The target is a PEP-CTERM sorting domain-containing protein from an unclassified Methylophilus, possibly just one domain of it. Its site is a patch of strands and loops where aromatic side chains lie beside aspartates. The binder is a nanobody, numbered sequentially rather than by an antibody scheme. Every structure and outcome here is a prediction, with no measurement behind it.

Target sequence: MKIASVLAMAALIFSSGAYAGLNGSTVSSTYYYNGGAYAFGNSATTFNAVGTSADLVFGSFNVSVTDNQITYTFLKDSFFDYSAPSYTSNGIVINSGNLLSFTGADRITSVTYDSQSFQTTDLSFTFNDNQVGLNWENVSFTAGSKVILNLVTTPVPEPENLALLLAGLGLIAVRRRQL

Starting nanobody: QVQLVESGGGLVQAGDSLRLSCAASGRTSDIYIMAWFRQAPGKEREFVAAIKWSSGTTYYADSVRGRFTISKDNAKNTVNLRMNSLKSEDTAIYYCAAVVSEIIPGVSLYDLVDYWGQGTQVTVSS

In silico complex, binder last:
Amino acid sequence: MKIASVLAMAALIFSSGAYAGLNGSTVSSTYYYNGGAYAFGNSATTFNAVGTSADLVFGSFNVSVTDNQITYTFLKDSFFDYSAPSYTSNGIVINSGNLLSFTGADRITSVTYDSQSFQTTDLSFTFNDNQVGLNWENVSFTAGSKVILNLVTTPVPEPENLALLLAGLGLIAVRRRQL
Amino acid sequence: QVQLVESGGGLVQAGDSLRLSCAASGRTSDIYIMAWFRQAPGKEREFVAAIKWSSGTTYYADSVRGRFTISKDNAKNTVNLRMNSLKSEDTAIYYCAAVVSEIIPGVSLYDLVDYWGQGTQVTVSS
């Protein structure tokens, strides 16, 4: 096999995964309160991106996920107060709020508010490679309010492709994952 | 078992300021949240502002954020609403409310109110 052909295959492999985003992932939505998963009011569900969840937490909101955007739509006036202790895990912090977990999505590298999003000082978010936690302890939403988050993702290399690439190129030291 | 008495309402002109007070009496140690609601003619009673009694954390409806300030005076068991930059759409009966029930995430404060005051009229003329 010519050296140029191997390099072209390697470049093609690296370029082919750049555009998946959240589309096609399984989304798990779970409400957290007092440090744990809240058990009432239809507070947890799963659905496929691109899509919209069932109505959650006594019909307070639903969540829509596209390939690069999360939208929480509040369906009625909703008050969220008090949470102790905090839920904390893998960089996620939720005092009272909602956790989205993505299975089969690209890695999340950035989360920001959309310019049309509701915002207040008590509203915050945290994220990691495959989760976004929204914290809204002490927030009162009015019906029709939207919290909108824009995401940037990067592809996750498949282990088989990486192993094949290393075997094909010999002894090249390759970082196994992007930091 | 909690009584709430509002005061400070009246007739003012657009752009003016007004201060409402609500005095709580009875079993006030049970109060978790004090709030102001308002009801304009022909409309539902709507949330205006709330304050968590223990922490002083404040909450505002979007329509009043930046113009109204809720505060408390622990010594007098009172909650106050300072209303600045008043508009004609602020015309309503203003009700003091107290919450002593357990909070349920996602349930509106209106549905959690245990005690209401009698209301005080605020009229903003152009």
């Amino acid at each position: 096999m010519k050296i140029a052909s191997v390099l072209a295959m390697a470049a093609l492999i690296f370029s082919s995964g750049a555009y998946a985003g959240l589309n096609g992932s399984t989304v798990s939505s779970t409400y957290y309160y007092n440090g744990g998963a809240y058990a009432f009011g239809n507070s947890a569900t799963t659905f496929n991106a691109v899509g919209t969840s069932a109505d959650l937490v006594f019909g307070s909101f639903n969540v829509s996920v596209t390939d690069n955007q999360i939208t929480y739509t509040f369906l009625k006036d909703s008050f969220f107060d008090y949470s102790a202790p905090s839920y904390t895990s893998n960089g996620i912090v939720i005092n009272s709020g909602n956790l989205l977990s993505f299975t089969g999505a690209d890695r999340i590298t950035s989360v920001t508010y959309d310019s049309q999003s509701f915002q207040t000082t008590d509203l915050s978010f945290t994220f990691n490679d495959n989760q976004v936690g929204l914290n809204w302890e002490n927030v009162s939403f009015t019906a029709g309010s939207k919290v909108i988050l824009n995401l940037v993702t990067t592809p996750v290399p498949e282990p088989e492709n990486l192993a094949l690439l290393l075997a094909g190129l010999g002894l090249i030291a390759v970082r196994r994952r992007q930091l | 078992q909690v009584q709430l008495v509002e005061s400070g309402g009246g007739l003012v002109q657009a752009g003016d300021s007004l201060r409402l007070s609500c005095a709580a009496s009875g079993r006030t140690s049970d109060i978790y949240i004090m709030a102001w609601f308002r009801q304009a003619p022909g409309k539902e009673r709507e949330f205006v502002a709330a304050i968590k009694w223990s922490s002083g954390t404040t909450y505002y409806a979007d329509s009043v954020r930046g113009r109204f300030t809720i505060s408390k005076d622990n010594a007098k068991n009172t909650v106050n609403l300072r209303m600045n930059s008043l508009k004609s759409e602020d015309t309503a009966i203003y009700y003091c409310a107290a919450v002593v029930s357990e909070i349920i995430p996602g349930v509106s404060l209106y549905d959690l109110v245990d005690y209401w005051g009698q209301g005080t009229q605020v009229t903003v003329s152009s």

In the starting model, the binder's CDR3 runs along target F79 and reaches toward Y31, Y33, Y38 and F80, while CDR1 and CDR2 meet F79, D81 and N138. All changes below are to the binder.

## Round 1: I103V and I104P

This CDR3 pair is predicted to stabilize the complex and is carried forward. V103 keeps isoleucine's contact with target F79 but leaves D81. I104 lay against target F58, whereas P104 only grazes Y38, F58 and F79. Contacts thin out, so the gain may come from proline stiffening the loop, though neither change is tested alone.

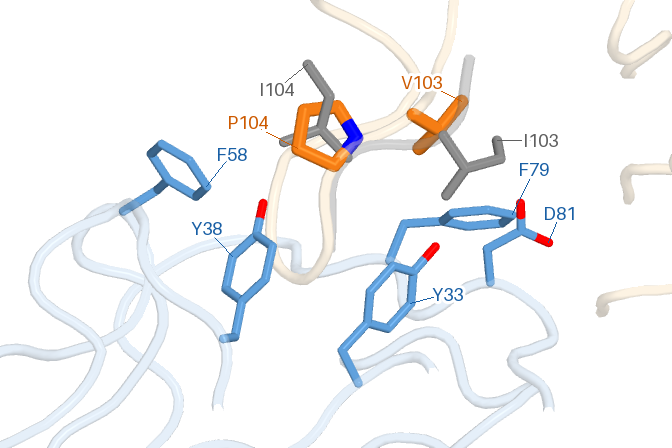
I103V and I104P near target Y38, F58, F79 and D81, with old side chains gray, new ones orange and target residues blue. In every panel, a dashed line is a polar contact in that particular model; the text goes by what most predictions agree on, which may be fewer bonds.

## Round 2: P105Y and G106Y

Placing tyrosines at these CDR3 positions is expected to hurt greatly. P105 sat among target Y31, Y33, Y38 and F80, and G106 made a backbone hydrogen bond with F79. The variant cannot be placed reliably, perhaps because the rings crowd a close fit.

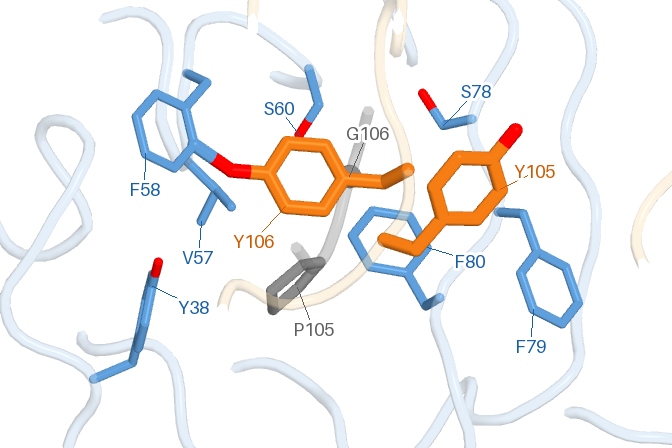
P105Y and G106Y near target Y38, F58, F79 and F80.

## Round 3: E102R

E102R, in CDR3, outperforms the best design so far in silico and is kept. Glutamate had no lasting contact, but arginine lies against target Y82 and hydrogen-bonds to its backbone. A positive charge may also be more comfortable near target D81. Binder Y60, D62 and V103 gain contacts with S140, T142 and D81 respectively, while G106 and V107 lose their backbone bonds to F79.

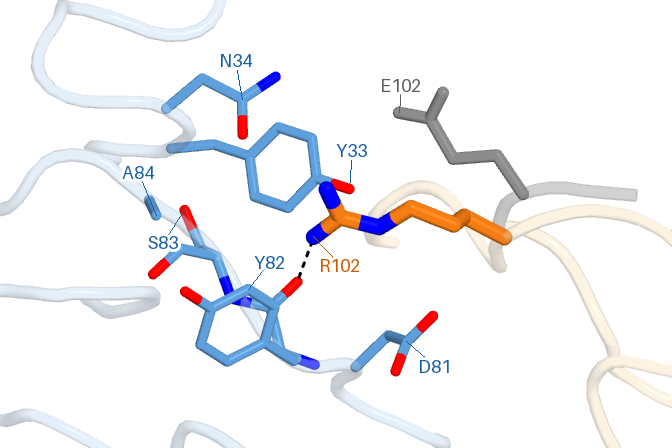
E102R near target Y33, D81 and Y82, with the old binder laid onto the new pose.

## Round 4: Y32N and L112Y

Together these are predicted to stabilize the complex greatly, and both stay. In CDR1, N32 gives up tyrosine's hydrogen bond and packing with target D81. Position 112, in CDR3, has no steady contact before or after. The benefit may be indirect: binder K52 settles against D81 and the backbone bonds to F79 return, although Y60 and D62 let go of S140 and T142. Neither change can be credited alone.

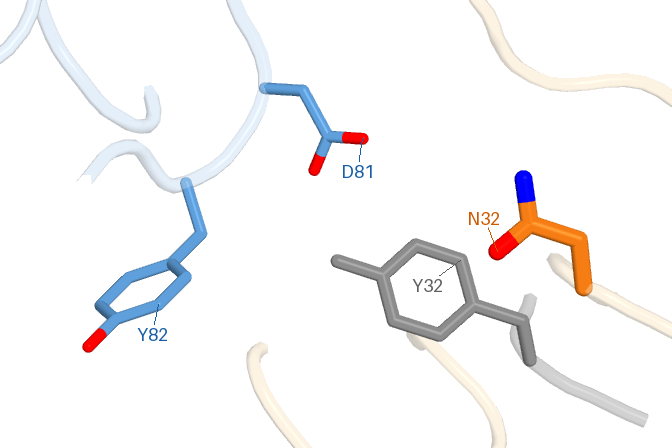
Y32N near target D81 and Y82.

## Round 5: P105R and G106T

This CDR3 variant underperforms by a wide margin in silico. It yields no trustworthy binding geometry. Charged arginine may fit poorly in proline's aromatic niche, and branched threonine may disturb the backbone pairing with target F79.

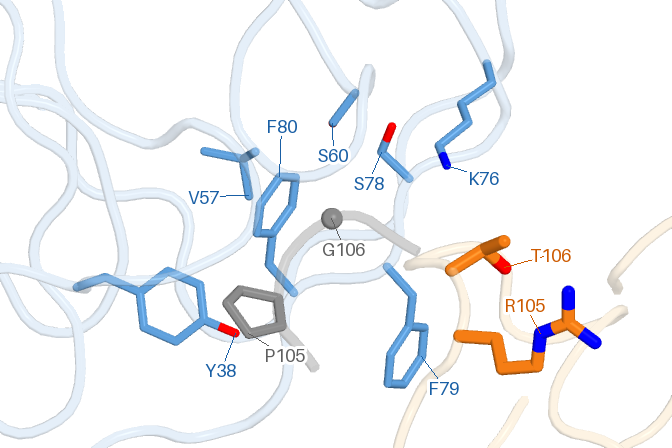
P105R and G106T near target Y38, F79 and F80, with the variant laid onto the earlier design's pose.

## Round 6: R102H and P105L

Strong destabilization is predicted for this CDR3 pair. By now R102 only brushes target Y33 and N34, while P105 remains among the aromatics. Losing proline therefore seems the likelier cause, but the variant's placement is too uncertain to tell.

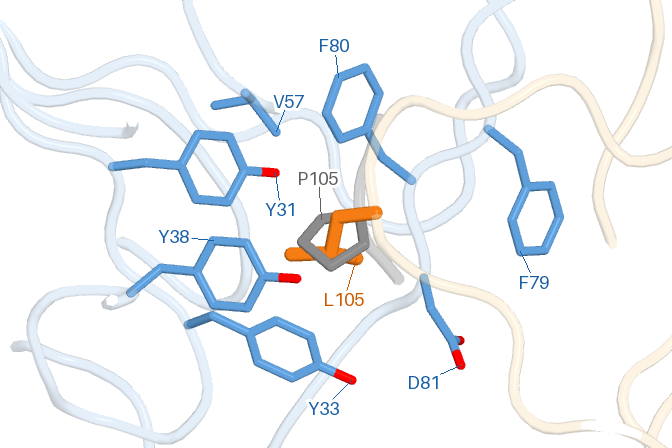
P105L near target Y31, Y33, Y38 and F80.

## Round 7: V103N

On its own, this CDR3 change is expected to hurt severely. Valine rested on target F79, and with asparagine no dependable pose emerges. A polar amide is probably a poor substitute for a greasy surface against that ring.

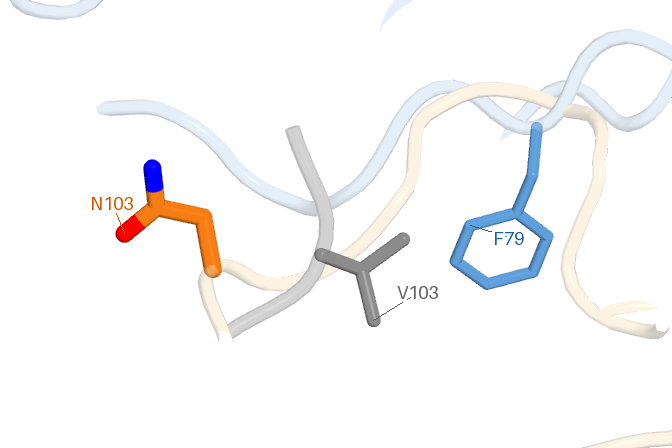
V103N near target F79, with the variant laid onto the earlier design's pose.

## Round 8: G106E

G106E, also in CDR3, is predicted to destabilize the complex sharply. Glycine's backbone paired with target F79, but the glutamate variant has no clear docking position. Along with the tyrosine and threonine variants, this suggests little room for a side chain, or a backbone shape that favors glycine.

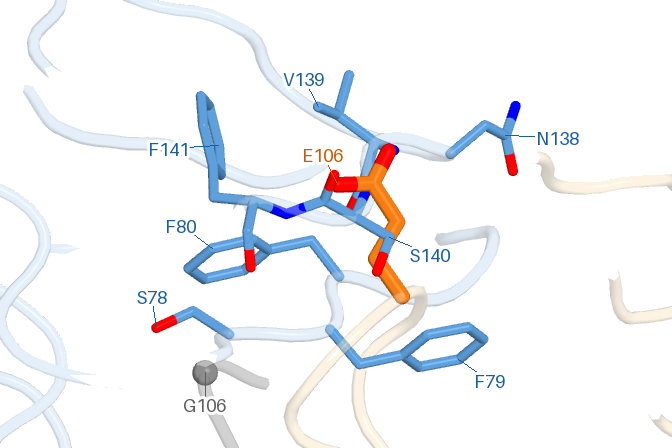
G106E near target S78, F79, F80 and N138, with the variant laid onto the earlier design's pose.

## Round 9: K52H

This CDR2 change makes little difference in silico and is not adopted. Lysine lay against target D81 and formed a salt bridge, whereas histidine hardly reaches it. The bridge thus appears dispensable, perhaps because an exposed ion pair gains little over contact with water.

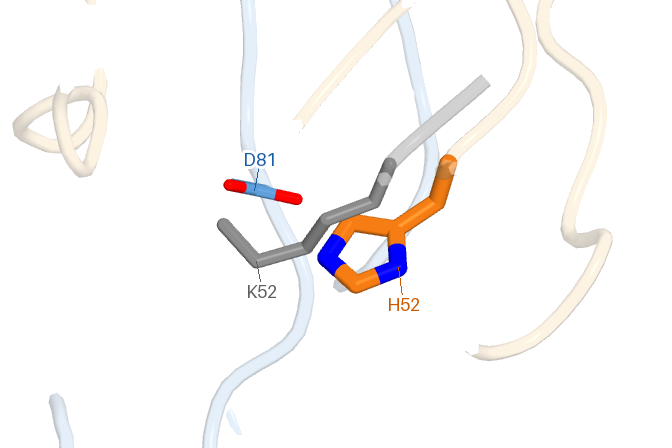
K52H near target D81.

## Round 10: K52Y and G106F

The variant with these CDR2 and CDR3 changes falls far short in silico. Its pose is unresolved, so neither the salt bridge to target D81 nor the backbone bond to F79 can be traced. Given rounds 8 and 9, replacing glycine is the stronger suspect.

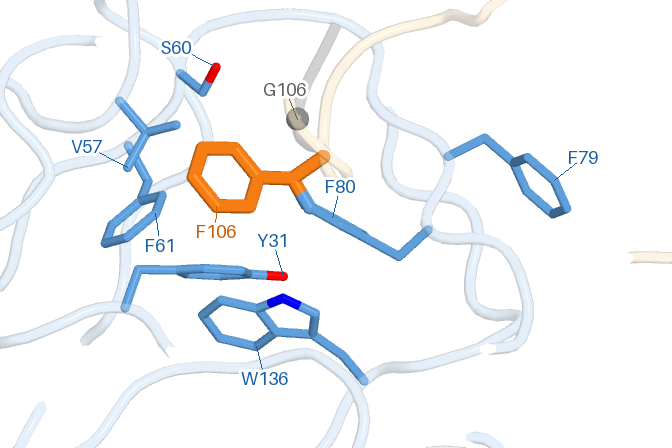
G106F near target V57, F79 and F80.

## Round 11: V103P and P104K

Moving proline one place back in CDR3, with lysine following it, is expected to hurt. P103 still meets target F79, and K104 lies against F58 where proline only skimmed Y38 and F79. Binder R102 gains hydrogen bonds to Y33 and the Y82 backbone, while K52 loses its packing with D81. The contacts do not readily explain the decline, which may reflect altered loop geometry.

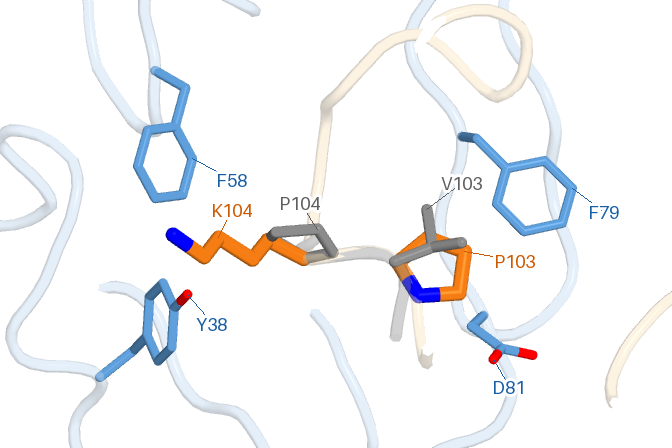
V103P and P104K near target Y38, F58, F79 and D81.

## Round 12: K52V and P105F

These CDR2 and CDR3 changes are predicted to destabilize the complex heavily. They remove the lysine that bridged to target D81 and the proline among the aromatics, leaving no credible pose. Phenylalanine may be too large for that niche, though valine could share the blame.

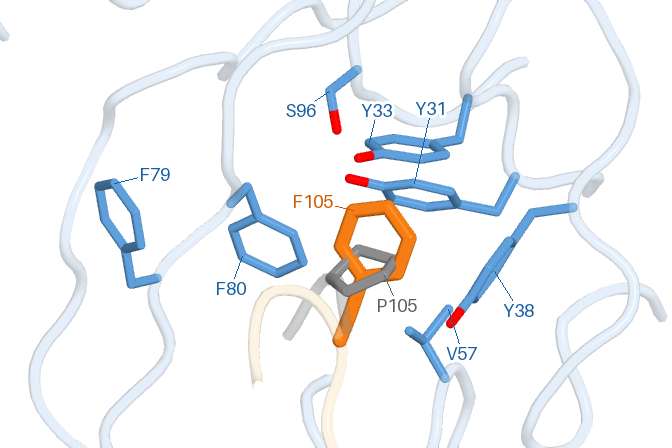
P105F near target Y31, Y33, Y38 and F80.

## Round 13: V107Q

V107Q, in CDR3, is expected to help and joins the best design so far. Valine offered only a backbone bond to target F79. Glutamine keeps it, and its longer, polar-tipped side chain can lie along F58 and hydrogen-bond to K76, which plausibly explains the gain. Binder R102 also picks up a hydrogen bond to Y33.

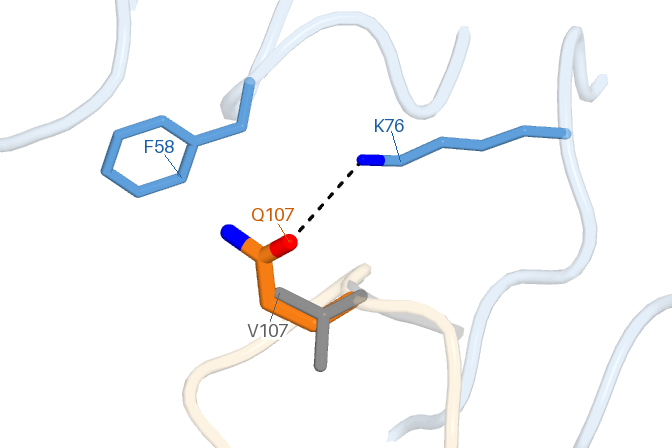
V107Q near target F58 and K76.

## Round 14: P105L

Alone, this CDR3 change underperforms badly in silico. Leucine touches the same target residues as proline, Y31, Y33, Y38 and F80, but the pose shifts. Binder T57 and Y59 lose their respective packing and hydrogen bond with N138, and R102 loses its bond to Y33. As every replacement here fares poorly, proline's compact, rigid ring probably matters beyond its hydrophobicity.

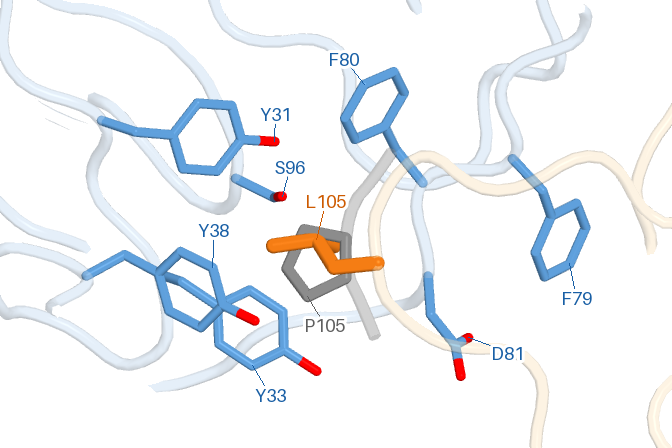
P105L near target Y31, Y33, Y38 and F80.

## Round 15: S108K and L109V

A large destabilization is predicted for this CDR3 pair. Serine grazed target D77, and lysine contacts both D77 and K76. V109 still meets F79 as leucine did, and binder D62 gains contact with T142. These contacts leave the loss unexplained, although repulsion from K76 or thinner coverage of F79 could contribute.

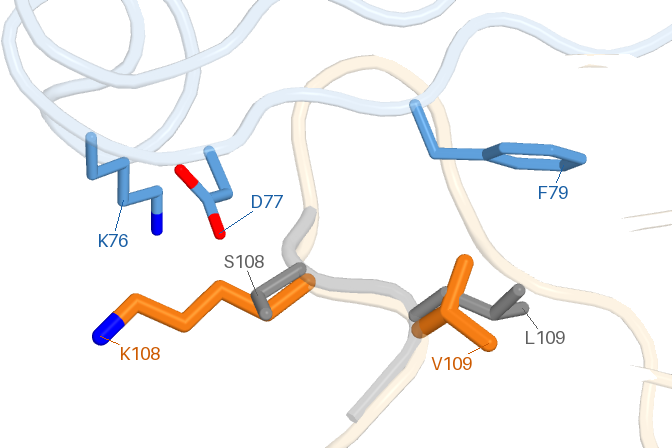
S108K and L109V near target K76, D77 and F79.

## What the predictions favor

The best design overall comes from round 13 and carries Y32N, E102R, I103V, I104P, V107Q and L112Y. It far outperforms the start in silico, with a confidently modelled interface.

Final nanobody: QVQLVESGGGLVQAGDSLRLSCAASGRTSDINIMAWFRQAPGKEREFVAAIKWSSGTTYYADSVRGRFTISKDNAKNTVNLRMNSLKSEDTAIYYCAAVVSRVPPGQSLYDYVDYWGQGTQVTVSS

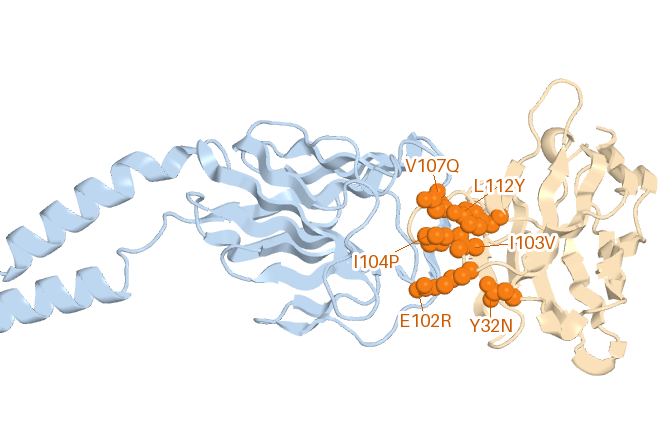
The final complex, with the target pale blue, the binder pale orange and side chains that differ from the start as orange spheres.

The predictions favor surrounding target F79 with nonpolar contacts from binder I33, Y59, V103 and L109, while pairing its backbone with positions 106 and 107. They favor proline at 105 among the target aromatics, glycine at 106, arginine at 102 beside Y33, and glutamine at 107 reaching F58 and K76. P104, N32 and Y112 are supported only as parts of paired changes.

Binder K52 bridges to D81 but tolerates histidine. The contacts of T57 and Y59 with N138, and of framework D62 and R65 with F118, are modelled but never probed directly.

The predictions argue against replacing P105 or G106, putting a polar residue such as asparagine at 103, and combining V103P with P104K or S108K with L109V. Added bulk or extra contacts seem worth little here unless CDR3 keeps its close fit around F79.